# Point mutations in a nanobody against a Pseudomonas bacterial toxin 44 domain

The nanobody covered a mostly helical surface of a bacterial toxin 44 domain-containing protein from Pseudomonas. Aromatic and aliphatic side chains lay there among charged ones, beside a loop bearing two consecutive tryptophans. All structures and effects on binding were computed, and none was measured.

Target sequence: MANPITPPGVSVDENMATAFHKKNVLKAGSAFMYSWFYTQVRNRGPWDYKQISKEYEAFGNFHYGAVGIAAGFSEEVLLRAAGLAQTRAGTDKPEFGRWWGDAPFGDDPVDQYWIKKGISYARFRNY

Starting nanobody sequence: QVQLQESGGGLVQPGGSLRLSCAASGTTTDLLGLGWYRQAPGKERELVASIFLFVFTTYAESVEGRFTISRDNVKNTLYLQMNSLKPEDTAMYYCRDIITNSWGQGTQVTVSS

Residues were numbered sequentially along each chain, without an antibody numbering scheme. Each variant was made from the best design so far, called the parent sequence, and compared with it.

## S50M

Binder S50, in CDR2, lay against target W99. Introduced into the binder, S50M gave an improved predicted affinity, and this variant became the parent sequence. M50 still touched W99, which binder T58 now reached as well. The longer, nonpolar side chain probably covered the indole ring better than the small, polar serine had.

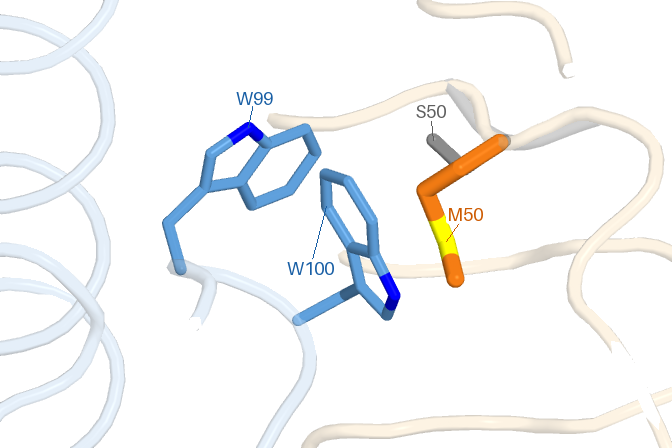
The S50M mutation, with the old side chain in gray, the new one in orange, and target W99 and W100 in blue. Dashes in these pictures mark polar contacts in a single prediction; the description keeps to bonds found in a majority of the models.

## F56R

Binder F56, also in CDR2, contacted target Y38, L84 and R88. F56R was predicted to be unfavorable for binding and was discarded. R56 kept the contacts with Y38 and L84 and formed a hydrogen bond to target Y34, but it placed a positive charge near R88. Repulsion between the arginines may have outweighed the new bond.

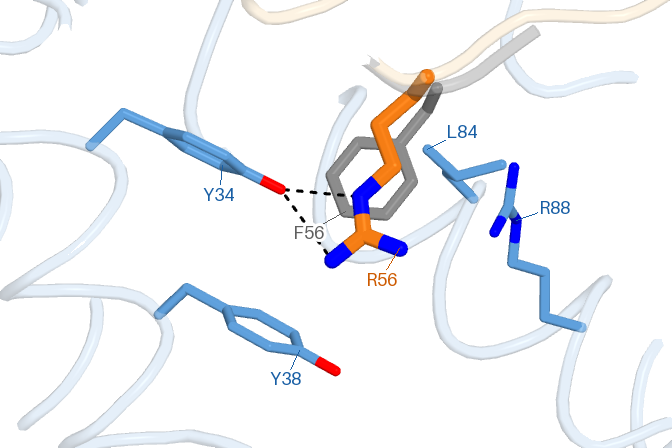
F56R with target Y34, Y38, L84 and R88.

## T58M

Binder T58, in CDR2, rested on target W99 and W100. In the model, the T58M variant seemed to bind about as strongly as the parent sequence, so threonine was retained. M58 touched the same tryptophans, suggesting that its extra length found little additional surface to bury.

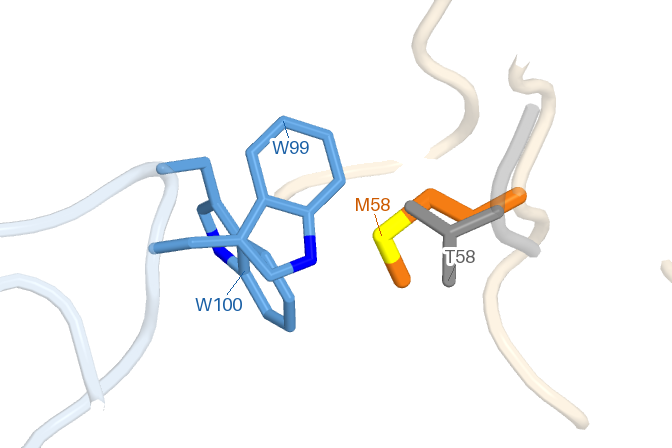
T58M beside target W99 and W100.

## F56N

F56N put a small amide in place of the binder ring that met target Y38, L84 and R88. For this variant, predicted association was on par with that of the parent sequence, and the mutation was not adopted. N56 hydrogen-bonded to target Y34 and R88 and stayed against L84, but it left Y38, and binder T58 lost touch with target W99. The polar bonds may have made up for the lost nonpolar contact.

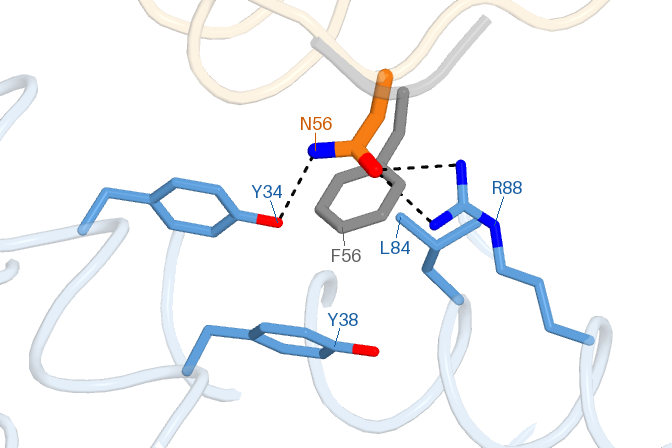
F56N with target Y34, Y38, L84 and R88.

## F52S

Binder F52, in CDR2, sat among target R80, A81, L84 and W99. Introducing F52S severely compromised the predicted affinity, and the variant was dropped. It could not be placed reliably on the target, so no new contacts could be assigned. Serine presumably left unfilled a hydrophobic site between the helix and the tryptophan.

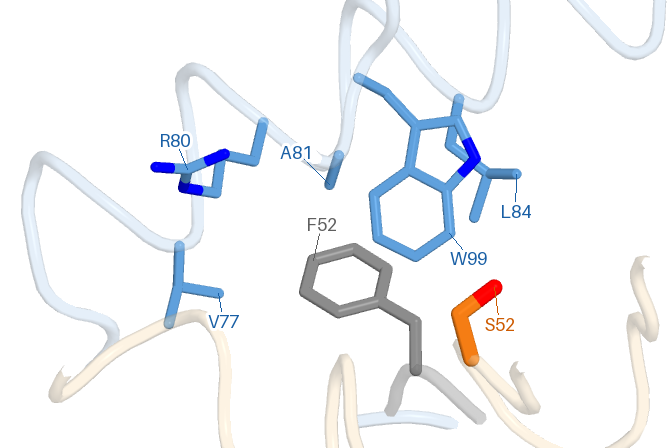
F52S with target V77, R80, A81, L84 and W99.

## F52L

F52L substituted an aliphatic side chain for the same binder ring, next to target R80, A81, L84 and W99. Its computed effect on binding was unfavorable, and F52 stayed. L52 reached A81, L84 and W99 but not R80, while binder L32 gained a contact with target F73. Leucine apparently supplied enough nonpolar bulk to preserve the complex, without matching the reach and flat face of phenylalanine.

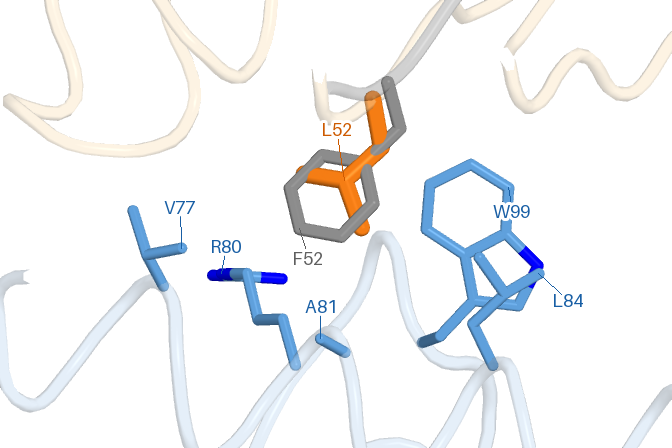
F52L among target V77, R80, A81, L84 and W99.

## F56Y

F56Y added a hydroxyl to the binder ring that contacted target Y38, L84 and R88. The modelled variant appeared to bind about as tightly as the parent sequence and was not carried forward. Y56 leaned on target Y34 and hydrogen-bonded to it, keeping L84 and R88 but leaving Y38. Exchanging one tyrosine partner for another was probably an even trade.

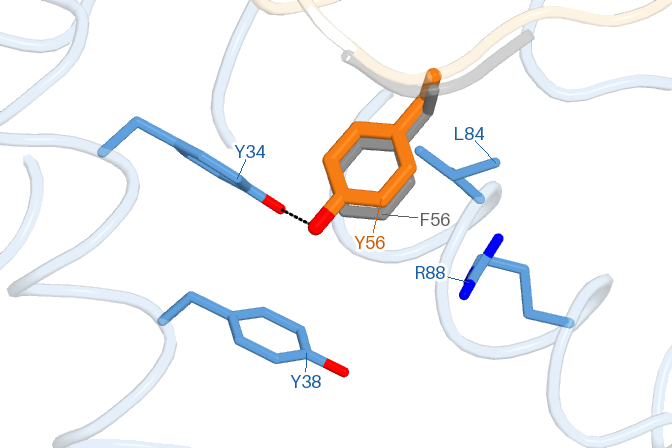
F56Y near target Y34, Y38, L84 and R88.

## L53S

Binder L53, in CDR2, lay against target Y34. For the binder carrying L53S, predicted association was disfavored relative to the parent sequence, and leucine was kept. S53 still touched Y34, but binder F52 lost target R80, and binder F56 lost target Y38. Leucine may have both covered the tyrosine better and helped to position its CDR2 neighbors.

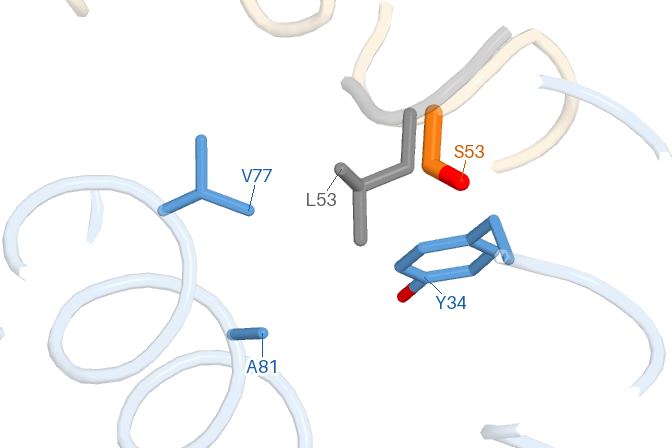
L53S with target Y34, V77 and A81.

## F52I

F52I placed a β-branched residue at the binder position facing target R80, A81, L84 and W99. The mutation gave a greatly compromised predicted affinity and was rejected. No dependable arrangement of the complex emerged. Because its isomer leucine had been less damaging, shape probably mattered along with hydrophobicity, with branching close to the backbone fitting this site poorly.

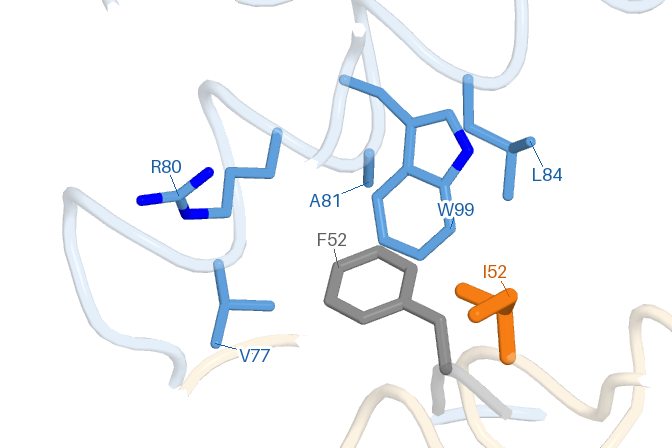
F52I with target V77, R80, A81, L84 and W99.

## I99L

Binder I99, in CDR3, touched target E76 and V77. I99L had essentially no effect on predicted binding, and the parent sequence stood. L99 met the same residues, while binder M50 gained target W100 and binder F52 gained target V77. The two isomers seemed interchangeable here, and the added contacts brought no evident benefit.

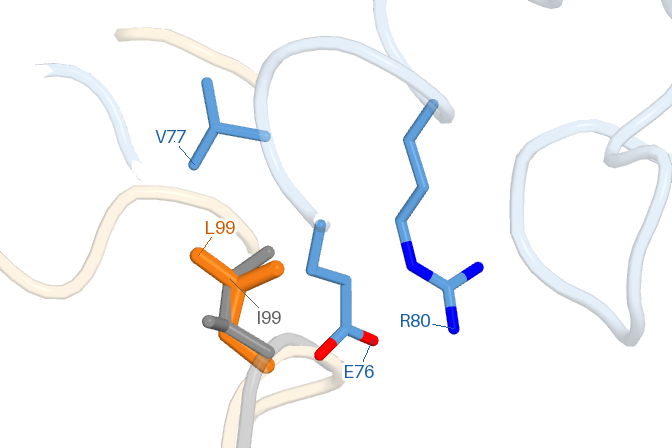
I99L beside target E76, V77 and R80.

## T58A

T58A shortened the binder side chain that rested on target W99 and W100. This variant was predicted to bind about as strongly as the parent sequence and was not retained. A58 still reached both tryptophans, although binder F56 lost target Y38. With alanine, threonine and methionine faring alike, side-chain size appeared to matter little at this position.

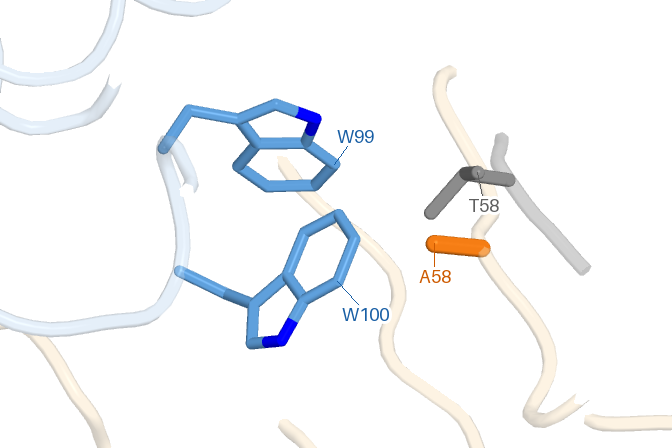
T58A with target W99 and W100.

## R96E

Binder R96, in CDR3, formed a hydrogen bond to the backbone of target W100. For the binder carrying R96E, computed association was strongly disfavored, and the mutation was discarded. The modelled complex was too uncertain for its contacts to be read. A carboxylate cannot replace arginine as a hydrogen-bond donor, and it may also have been repelled by target E76, which lay against the same binder loop.

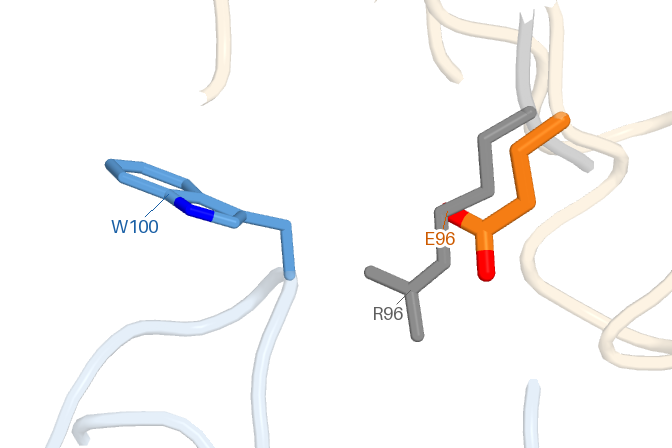
R96E with target W100.

## F52W

F52W enlarged the binder ring that lay among target R80, A81, L84 and W99. Once introduced, it sharply reduced the predicted affinity, so phenylalanine was again kept. The variant had no reliably defined position on the target. The indole was probably too large for the site, which suggested that aromatic character alone was not enough.

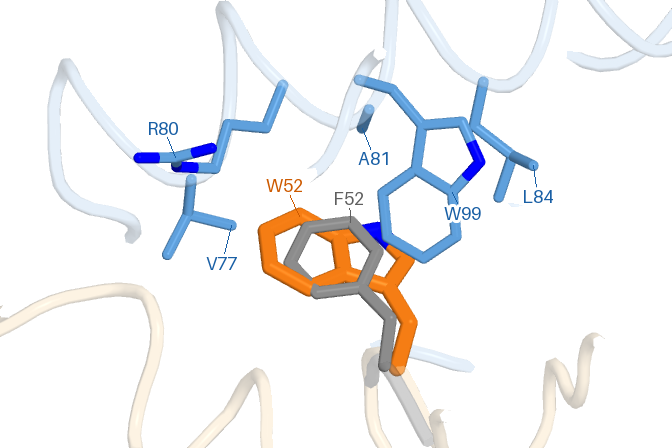
F52W with target V77, R80, A81, L84 and W99.

## R96G

R96G removed the binder side chain that bonded to the backbone of target W100. The predicted effect on binding was unfavorable, and R96 remained. G96 made no persistent contact with the target. The penalty was smaller than with glutamate, consistent with glycine giving up a useful interaction and glutamate also adding an unsuitable charge.

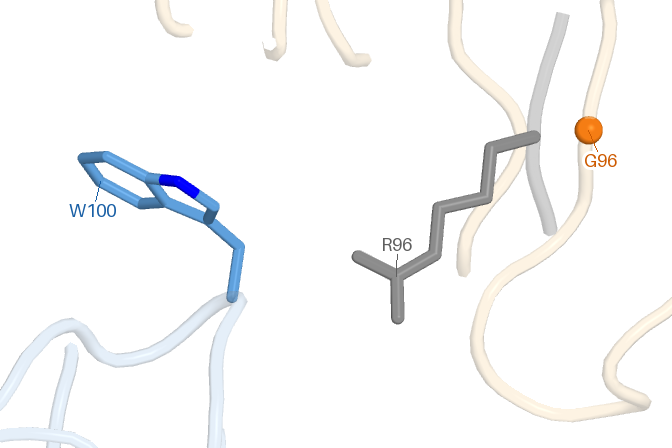
R96G with target W100.

## I99Q

I99Q brought a polar amide to the binder position that touched target E76 and V77. In the model, this variant seemed to bind far more strongly than the parent sequence, which it replaced, with S50M retained. Q99 hydrogen-bonded to the backbone of target G72 and S74 and to the S74 side chain. Its own backbone also bonded to S74, and it lay against F73 and S74.

Contacts shifted elsewhere too. Binder L32, F52 and F56 gained target F73, V77 and W99, respectively, whereas binder M50, F56 and I98 lost target W99, Y38 and R80. The gain most likely arose because an amide can both donate and accept hydrogen bonds, satisfying polar groups of the target loop as neither isoleucine nor leucine could.

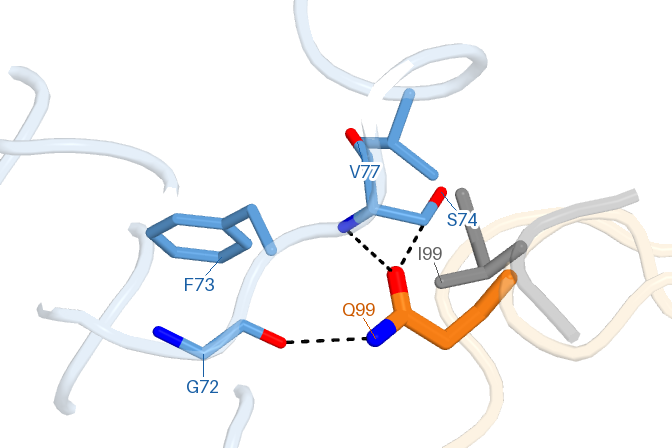
I99Q, with the old binder laid onto the new pose, beside target G72, F73, S74 and V77.

## F56E

In the new parent sequence, binder F56 contacted target L84, R88 and W99. For the binder carrying F56E, predicted association was on par with that of the parent, and phenylalanine was kept. E56 formed a salt bridge with R88 while still touching L84 and W99. The charge pair may only have repaid the cost of losing the ring and partly desolvating a carboxylate.

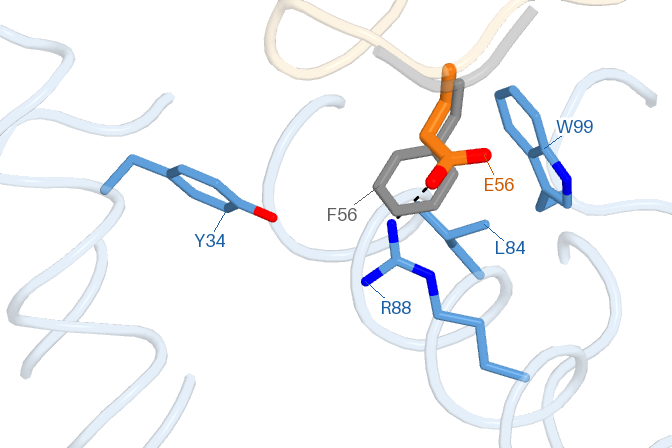
F56E with target Y34, L84, R88 and W99.

## L32Y

Binder L32, in CDR1, now lay against target S30, F73 and V77. Introducing L32Y improved the predicted affinity, and the mutation joined S50M and I99Q in the parent sequence. Y32 had the same partners, so the contacts alone did not explain the gain. Its broad, rigid ring may have filled the space beside F73 and V77 more completely.

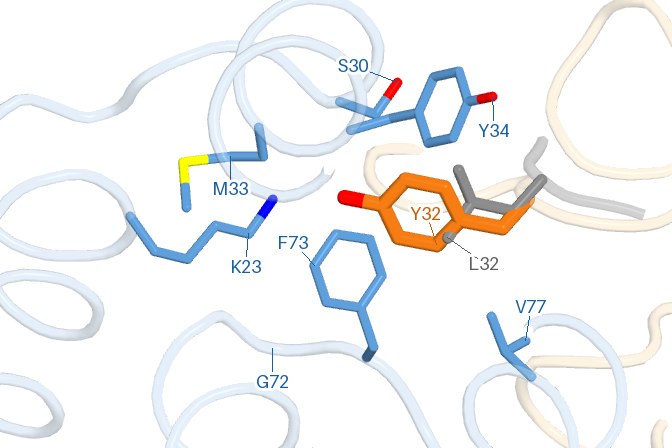
L32Y with target K23, S30, M33, Y34, G72, F73 and V77.

## Y32M

Y32M exchanged the binder ring touching target S30, F73 and V77 for a flexible thioether chain. The variant was predicted to bind less strongly than the parent sequence and was set aside. M32 kept only F73, although binder L53 gained target A81. The loss of S30 and V77 supported the inference that a broad side chain spanned this patch best.

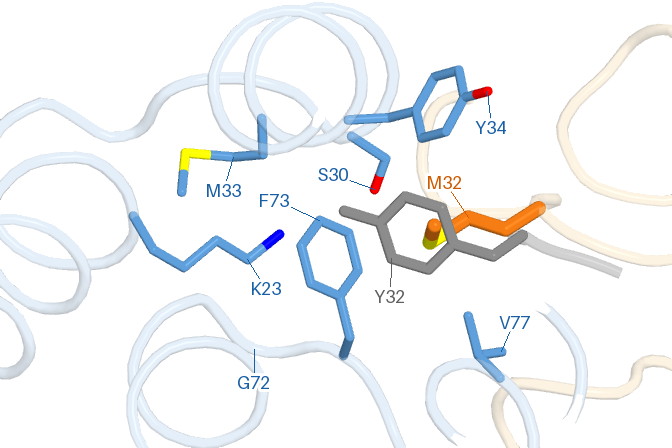
Y32M with target K23, S30, M33, Y34, G72, F73 and V77.

## L32Y, S50M and I99Q together

The best design overall carried L32Y, S50M and I99Q. It was predicted to bind far better than the starting nanobody, and its interface was modelled with confidence.

Final nanobody sequence: QVQLQESGGGLVQPGGSLRLSCAASGTTTDLYGLGWYRQAPGKERELVAMIFLFVFTTYAESVEGRFTISRDNVKNTLYLQMNSLKPEDTAMYYCRDIQTNSWGQGTQVTVSS

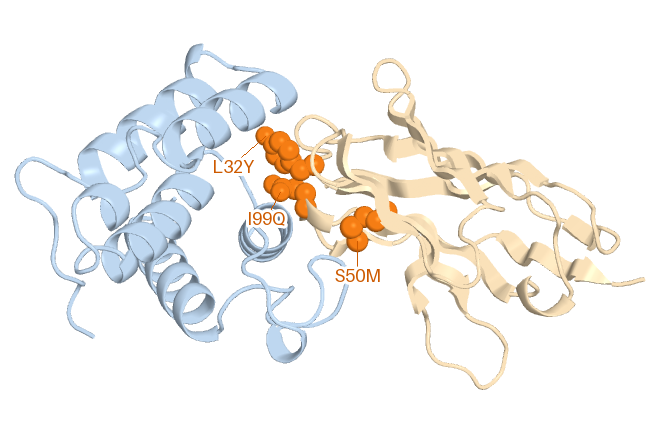
The final complex, with the target in pale blue, the binder in pale orange, and side chains that differ from the start as orange spheres.

In this complex, binder R96 formed a salt bridge with target E76 in place of its earlier bond to W100, despite lying near target R80. Binder D30 paired with target K23, binder F54 covered target S30, A31 and Y34, and binder framework residue L47 touched target W100. D30, F54 and L47 were never varied, so their importance remained untested.

Overall, the predictions favored a binder with a closely fitted hydrophobic CDR2 and a polar anchor in CDR3. Binder position 52 called for phenylalanine against target R80, A81, L84 and W99, and position 53 for leucine rather than serine against target Y34. Glutamine was preferred at binder position 99 for hydrogen bonding to the target's G72–S74 loop, along with arginine at 96 near target E76 and tyrosine at 32 over target F73 and V77. Methionine at binder position 50 helped when introduced, although it no longer touched the target in the final model.

Binder positions 56 and 58 were more permissive, and new hydrogen bonds or a salt bridge at 56 brought no net predicted gain. The predictions argued against a smaller, larger or β-branched replacement at 52, serine at 53, methionine at 32, removal or reversal of the charge at 96, and a positive charge at 56 beside target R88.